# Antibody design against a phosphoribosyl-dephospho-CoA transferase

The target is phosphoribosyl-dephospho-CoA transferase from Desmospora activa, or possibly one domain of it. The site is a mostly helical surface with an adjoining loop, and the binder is an antibody Fv.

Target sequence: MPHYLLRLGKAKDLVTDVTPPEWVGESLCIAPWVVVRRAPVKNGLIPVGVRGKERKQRFAAYLPPGLVQEQISPERLAVARDWQKMRRSRFQQAIAALDVVKAIMERVSLSWGPVGSVGFELATGVPVVKPTSDLDLILRTPDEIPYETAHWLVRALEVVPVRVDVQIETAIGAVALTEYAGEGEKILLRTMNGPVLITREEL

Starting heavy and light chains: VH: EVQLVESGGGLVQPGGSLRLSCAASGFTFSNSIIHWVRQAPGKGLEWVAYIRPDSGRTSYADSVKGRFTISADTSKNTAYLQMNSLRAEDTAVYYCARASYGYTPNFGYWGQGTLVTVSS VL: DIQMTQSPSSLSASVGDRVTITCRASQSIDDFLAWYQQKPGKAPKLLIYSADNLQSGVPSRFSGSRSGTDFTLTISSLQPEDFATYYCQQLDIDTIQWTFGQGTKVEIK

Numbering runs sequentially along each chain rather than following an antibody scheme. Antibody residues are labelled heavy or light, and all others belong to the target. Every structure and binding effect here is a model prediction, not an experimental finding. Each design mutates the best one so far, called the working design.

## 1. Heavy N31F and T104F, light I96W

Benchmarked against the starting design, the variant with heavy N31F, heavy T104F and light I96W ranks lower for predicted binding. Originally, heavy Thr104 in CDR-H3 packs on Val100 and Pro161, light Ile96 in CDR-L3 rests against Arg155, Ala156 and Val159, and heavy Asn31 grazes the surface near Pro161.

With aromatic rings at all three positions, the model cannot place the antibody confidently. Crowding is plausible, though no single mutation can be blamed. The starting design stays.

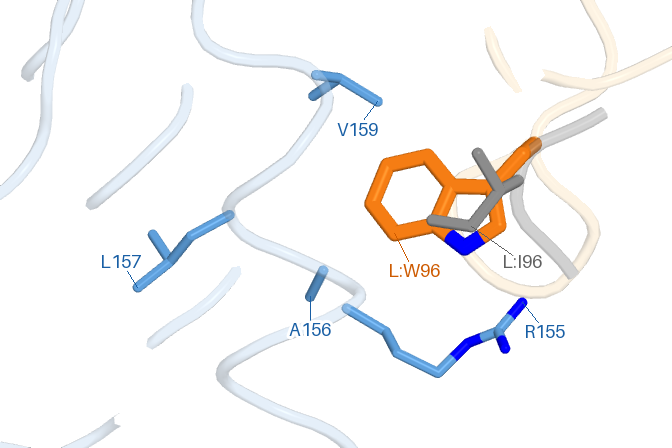
Light I96W is shown near target Arg155, Ala156 and Val159, with the old side chain gray, the new one orange and the target blue. Each close-up shows one of several predicted models, with close polar atoms joined by dashes; the description keeps to bonds found in a majority of the models.

## 2. Heavy T28L

Basically, heavy T28L pushes predicted binding upward. Neither threonine nor leucine at this CDR-H1 position holds a steady contact with the target, and elsewhere heavy Tyr103 loses its packing on Arg90. The contacts do not explain the gain. Heavy Leu28 enters the working design.

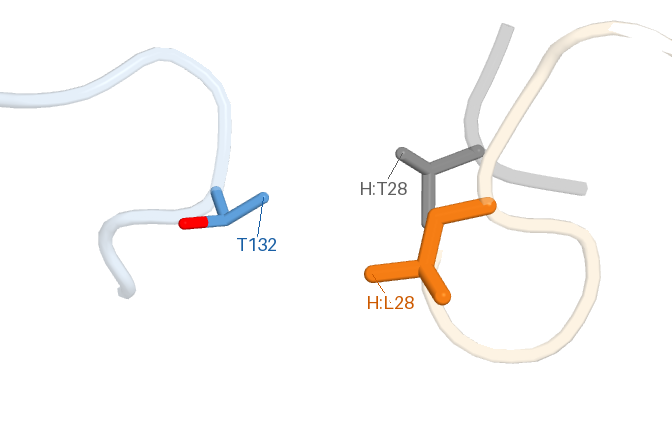
Heavy T28L is shown with target Thr132.

## 3. Heavy Y50R, G102L and Y103L, light I93M

For heavy Y50R, G102L and Y103L with light I93M, the predicted result is a large loss in binding relative to the working design. Beforehand, heavy Tyr50 brushes Glu158, heavy Gly102 lies near Ala96 and Ala97, heavy Tyr103 packs on Ala96, and light Ile93 packs on Ile104 and Arg107.

Afterwards, no reliable binding pose emerges. The mutations change charge, loop flexibility and shape together, so the cause is unresolved. None is kept.

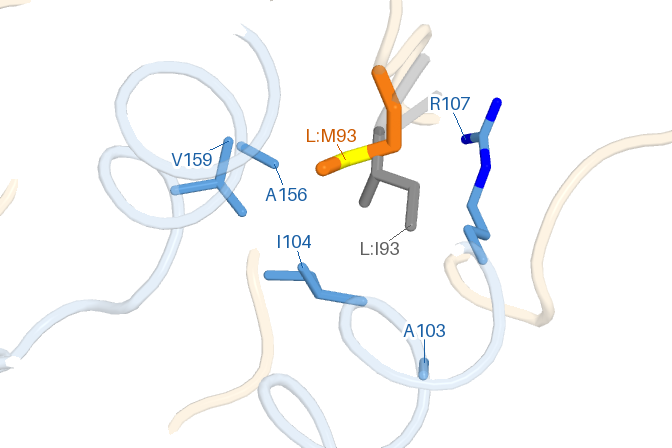
Light I93M is shown with target Ala103, Ile104, Arg107, Ala156 and Val159.

## 4. Heavy Y101E and P105V, light F32L and D52R

Let's talk about heavy Y101E and P105V with light F32L and D52R. Together they help predicted binding. Heavy Pro105 has no steady contact in the working design, whereas valine there packs on Val100 and Val159. Light Leu32 preserves the phenylalanine's packing on Val100 and Ala103. Heavy Glu101 only skims Arg90, where the tyrosine packed, and light position 52 makes no lasting contact either way.

Elsewhere, heavy Thr104 gains packing on Val160, and light Asp30 forms a salt bridge with Lys102 while approaching the like-charged Glu106. Heavy Asn31 loses a hydrogen bond to the Arg163 backbone. Better coverage of the target's hydrophobic valines may explain the gain, but the credit belongs to the group. All four mutations carry forward.

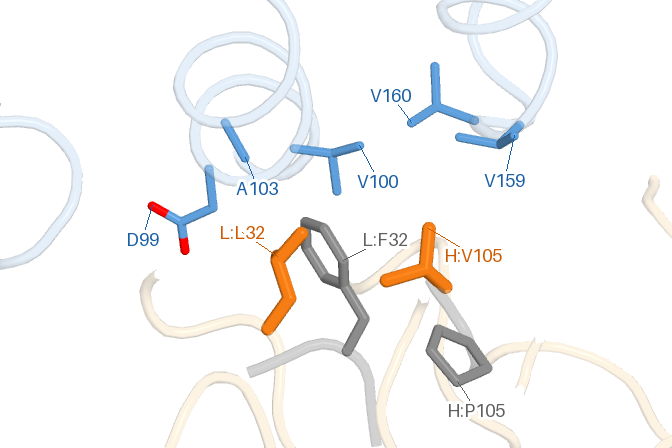
Light F32L and heavy P105V are shown with target Val100, Ala103, Val159 and nearby residues.

## 5. Heavy R57K, light D94E

The variant with heavy R57K and light D94E looks like a worse binder than the working design in the model. Heavy Lys57 in CDR-H2 keeps the salt bridge to Glu158 and sheds the arginine's close approach to the positive Arg155. Light Glu94 likewise keeps the bridge to Arg107.

However, heavy Arg52 stops packing on Glu158, and heavy Thr104 stops packing on Val160. Conserving charge apparently does not guarantee that the surrounding fit survives. Both mutations are dropped.

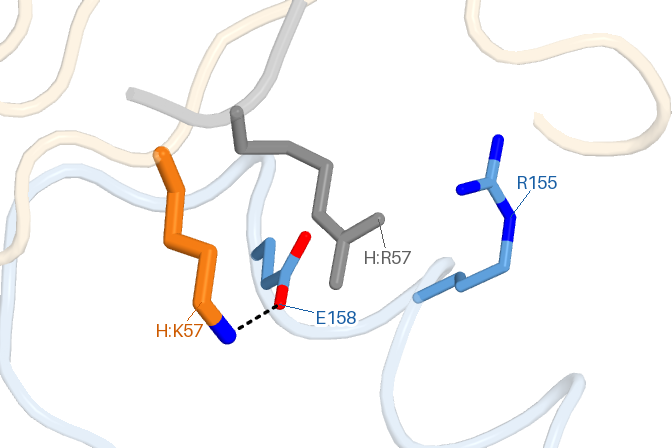
Heavy R57K is shown with target Arg155 and Glu158.

## 6. Heavy I33V and G102T, light L91F

Benchmarked against the working design, the variant with heavy I33V, heavy G102T and light L91F ranks higher for predicted binding. Heavy Ile33 packs on Val159, Val160 and Pro161, while the smaller valine retains only Pro161. Light Phe91 packs on Val159, which the leucine merely grazed. Heavy Thr102, like the glycine, touches the target only lightly.

Heavy Arg52 also picks up a hydrogen bond to the Val162 backbone, while light Ile96 loses its packing on Val159. Shrinking one side chain and enlarging another may improve the fit around Val159, though their effects cannot be separated. This becomes the working design.

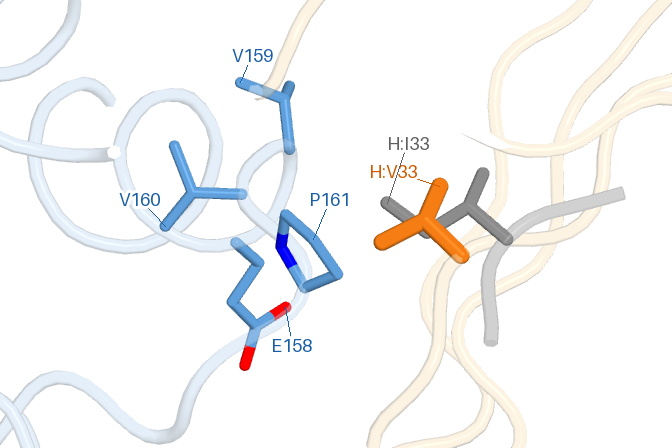
Heavy I33V is shown beside the target stretch from Glu158 to Pro161.

## 7. Heavy T104I and V105L, light S50R and D94A

Basically, combining heavy T104I and V105L with light S50R and D94A pushes predicted binding sharply downward. Heavy Ile104 trades the threonine's contact with Ala96 for Val100, keeping Ala97, Val160 and Pro161. Heavy Leu105 packs on Val100 as the valine did. Light Arg50 adds a salt bridge to Asp99, which the serine only brushed, but light Ala94 gives up the bridge to Arg107.

That lost bridge and the extra bulk in CDR-H3 are both suspects. A new salt bridge does not rescue the combination, which is set aside.

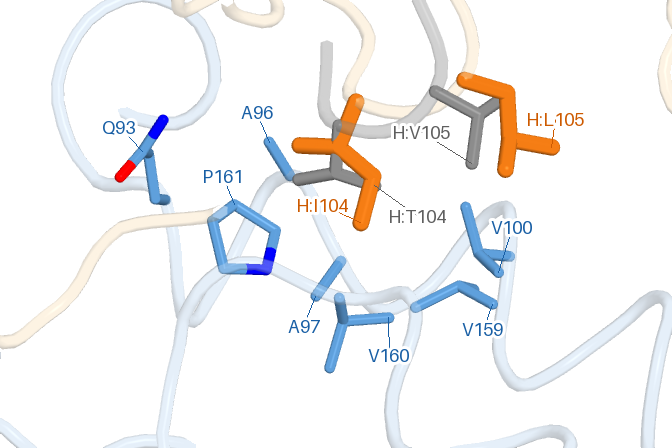
Heavy T104I and V105L are shown with target Ala96, Ala97, Val100, Pro161 and their neighbours.

## 8. Heavy V33K, light S28A, D94Q and T95D

For heavy V33K with light S28A, D94Q and T95D, the computed result is a loss in binding relative to the working design. Heavy Lys33 leaves Pro161 to pack on Val159 and Val160, and hydrogen-bonds to the Val160 backbone. Light Gln94 exchanges the Arg107 salt bridge for a hydrogen bond from its backbone to Trp152. Light Asp95 loses the bond that the threonine's backbone made to Arg155, and light Ala28 loses a faint contact with Arg107.

CDR-H3 gains hydrogen bonds to Gln93 and Asp99, but heavy Thr104 loses Ala96 and Ala97, and heavy Arg52 loses Val162. The new polar contacts seem not to repay those they displace. The working design is unchanged.

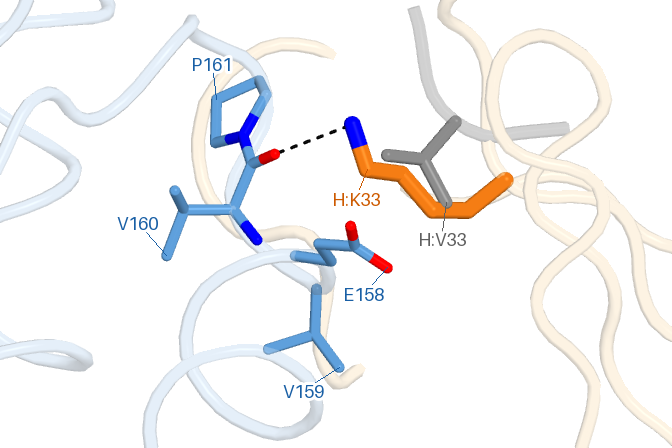
Heavy V33K is shown with target Glu158, Val159, Val160 and Pro161.

## 9. Heavy Y103W

Let's talk about heavy Y103W. It leaves predicted binding about the same. The tyrosine only skims Ala96 and Asp99, while tryptophan packs on Asp99 and hydrogen-bonds to it. Perhaps the cost of stripping water from the carboxylate offsets the new bond. An added contact need not be an improvement, and heavy Tyr103 stays.

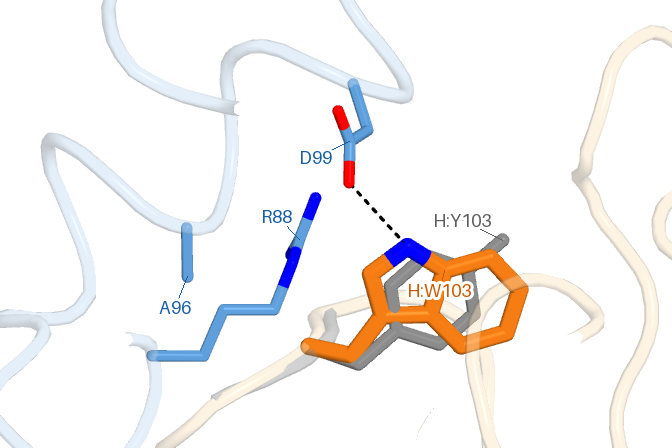
Heavy Y103W is shown with target Arg88, Ala96 and Asp99.

## 10. Heavy S32R and S100A, light I93G

The variant with heavy S32R, heavy S100A and light I93G looks like a far worse binder than the working design in the model. Before mutation, light Ile93 packs against Ala103, Ile104, Arg107 and Trp152. Heavy Ser32 lightly touches Pro161, and the backbone of heavy Ser100 hydrogen-bonds to Gln93.

The variant has no dependable pose. Glycine removes a hydrophobic side chain that spans two target helices, which is a likely cost, although the bulky heavy Arg32 could also interfere. All three mutations are discarded.

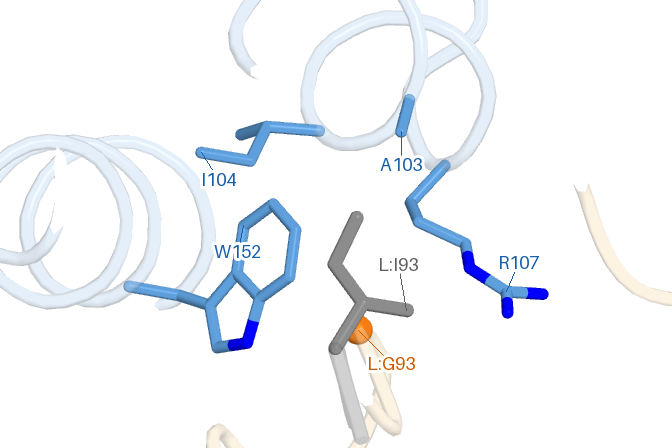
Light I93G is shown with target Ala103, Ile104, Arg107 and Trp152.

## 11. Heavy V33I and T104I, light N53I and T95P

Benchmarked against the working design, the variant with heavy V33I and T104I plus light N53I and T95P ranks far lower for predicted binding. Heavy Ile33 adds Val159 to its Pro161 contact, light Ile53 packs on Arg88 where asparagine barely reached, and heavy Ile104 again swaps Ala96 for Val100. Light Pro95 loses the backbone hydrogen bond to Arg155.

Proline lacks an amide hydrogen and restricts the backbone, so it may distort CDR-L3. Heavy T104I, shared with design 7, is another suspect. Nothing carries forward.

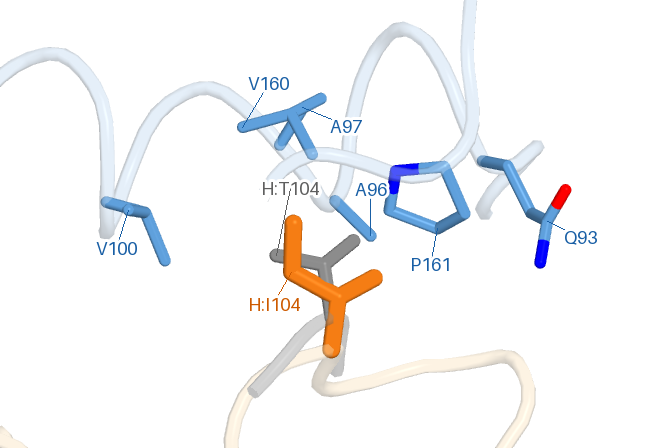
Heavy T104I is shown with target Ala96, Ala97, Val100, Val160, Pro161 and Gln93.

## 12. Heavy N31I and R57S

Basically, heavy N31I with heavy R57S pushes predicted binding upward. Heavy Ile31, like the asparagine, only brushes Pro161 and Val162, and now also Arg163. Heavy Ser57 replaces the salt bridge to Glu158 with a hydrogen bond while still packing against it.

That salt bridge thus appears dispensable here. A short, neutral side chain may suit a spot near both Glu158 and Arg155, but either mutation could supply the gain. Both join the working design.

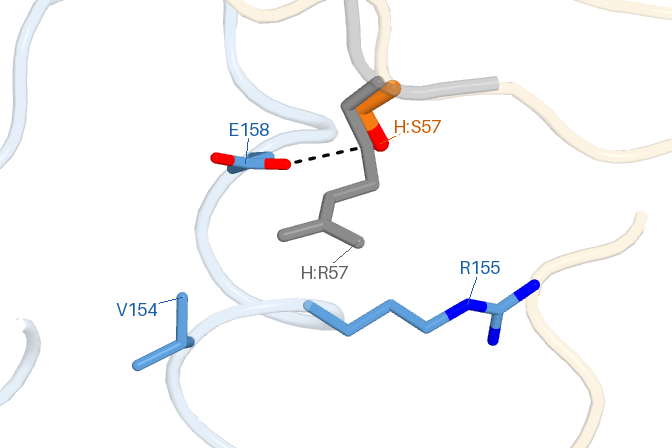
Heavy R57S is shown with target Val154, Arg155 and Glu158.

## 13. Heavy I31S and T104K

For heavy I31S with heavy T104K, the predicted result is a large loss in binding relative to the working design. Heavy Ser31 retains only a faint contact with Pro161. Heavy Lys104 hydrogen-bonds to Gln93 and keeps Pro161, but gives up the threonine's packing on Ala96, Ala97 and Val160. Light Tyr49 also loses its packing on Arg88.

A long, charged side chain probably fits poorly among these small nonpolar residues, although heavy I31S may contribute. Neither is kept.

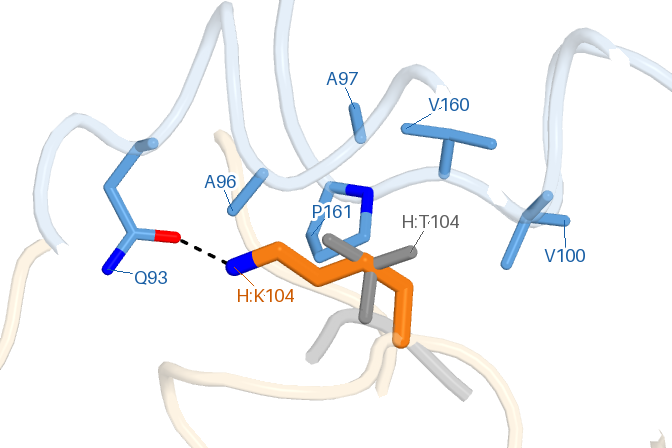
Heavy T104K is shown with target Gln93, Ala96, Ala97, Val160, Pro161 and Val100.

## 14. Heavy R52N and T104K, light I93V

Let's talk about heavy R52N and T104K with light I93V. Together they badly hurt predicted binding. In the working design, heavy Arg52 hydrogen-bonds to the backbone of Glu158, Val160 and Val162, heavy Thr104 sits between Ala97 and Pro161, and light Ile93 packs on Ala103, Arg107 and Trp152.

The model finds no convincing pose for the variant. Asparagine is probably too short to reproduce the arginine's bonds, but the other mutations also alter well-packed positions. The working design stands.

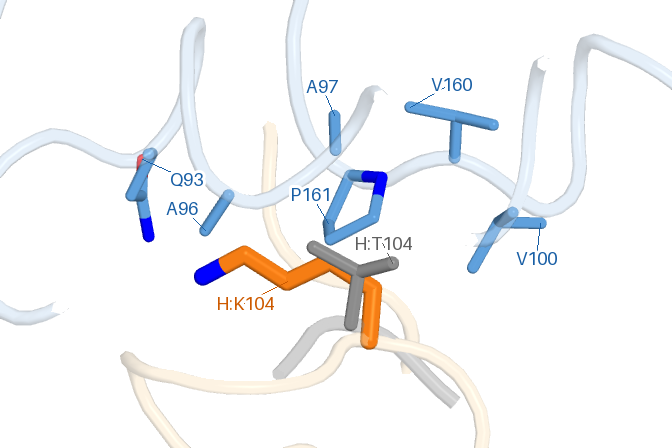
Heavy T104K is shown among target Gln93, Ala96, Ala97, Val100, Val160 and Pro161.

## What the target wants

The best overall is design 12, with a confidently modelled interface and far better predicted binding than the start. It carries heavy T28L, N31I, I33V, R57S, Y101E, G102T and P105V, and light F32L, D52R and L91F.

Final sequences: VH: EVQLVESGGGLVQPGGSLRLSCAASGFLFSISVIHWVRQAPGKGLEWVAYIRPDSGSTSYADSVKGRFTISADTSKNTAYLQMNSLRAEDTAVYYCARASETYTVNFGYWGQGTLVTVSS VL: DIQMTQSPSSLSASVGDRVTITCRASQSIDDLLAWYQQKPGKAPKLLIYSARNLQSGVPSRFSGSRSGTDFTLTISSLQPEDFATYYCQQFDIDTIQWTFGQGTKVEIK

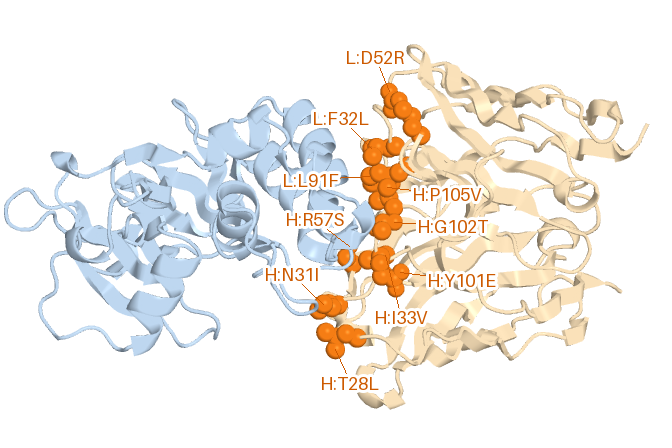
The final complex is shown with the target pale blue, the antibody pale orange and side chains that differ from the start as orange spheres.

The predictions favor close nonpolar packing on the target's valines and proline. Heavy Tyr50 and light Phe91, Ile96 and Trp98 surround Val159, heavy Val105 covers Val100, and heavy Val33 meets Pro161. They also favor keeping the compact heavy Thr104 against Ala96, Ala97, Val160 and Pro161, and the branched light Ile93 against Ala103, Arg107 and Trp152. Every design replacing either of these last two binder residues fares worse, though always alongside other mutations.

Among polar contacts, the predictions favor the long heavy Arg52 bonding to the backbone around Val160, and the short, acidic light Asp94 pairing with Arg107. A small hydrogen-bonding residue at heavy 57 is enough for Glu158.

The changes to avoid, on this computed evidence, are added bulk or charge at heavy 104, replacement of light Ile93, and loss of the bonds made by light Asp94 and Thr95. Extra contacts with Asp99 bring no predicted gain in the designs that make them.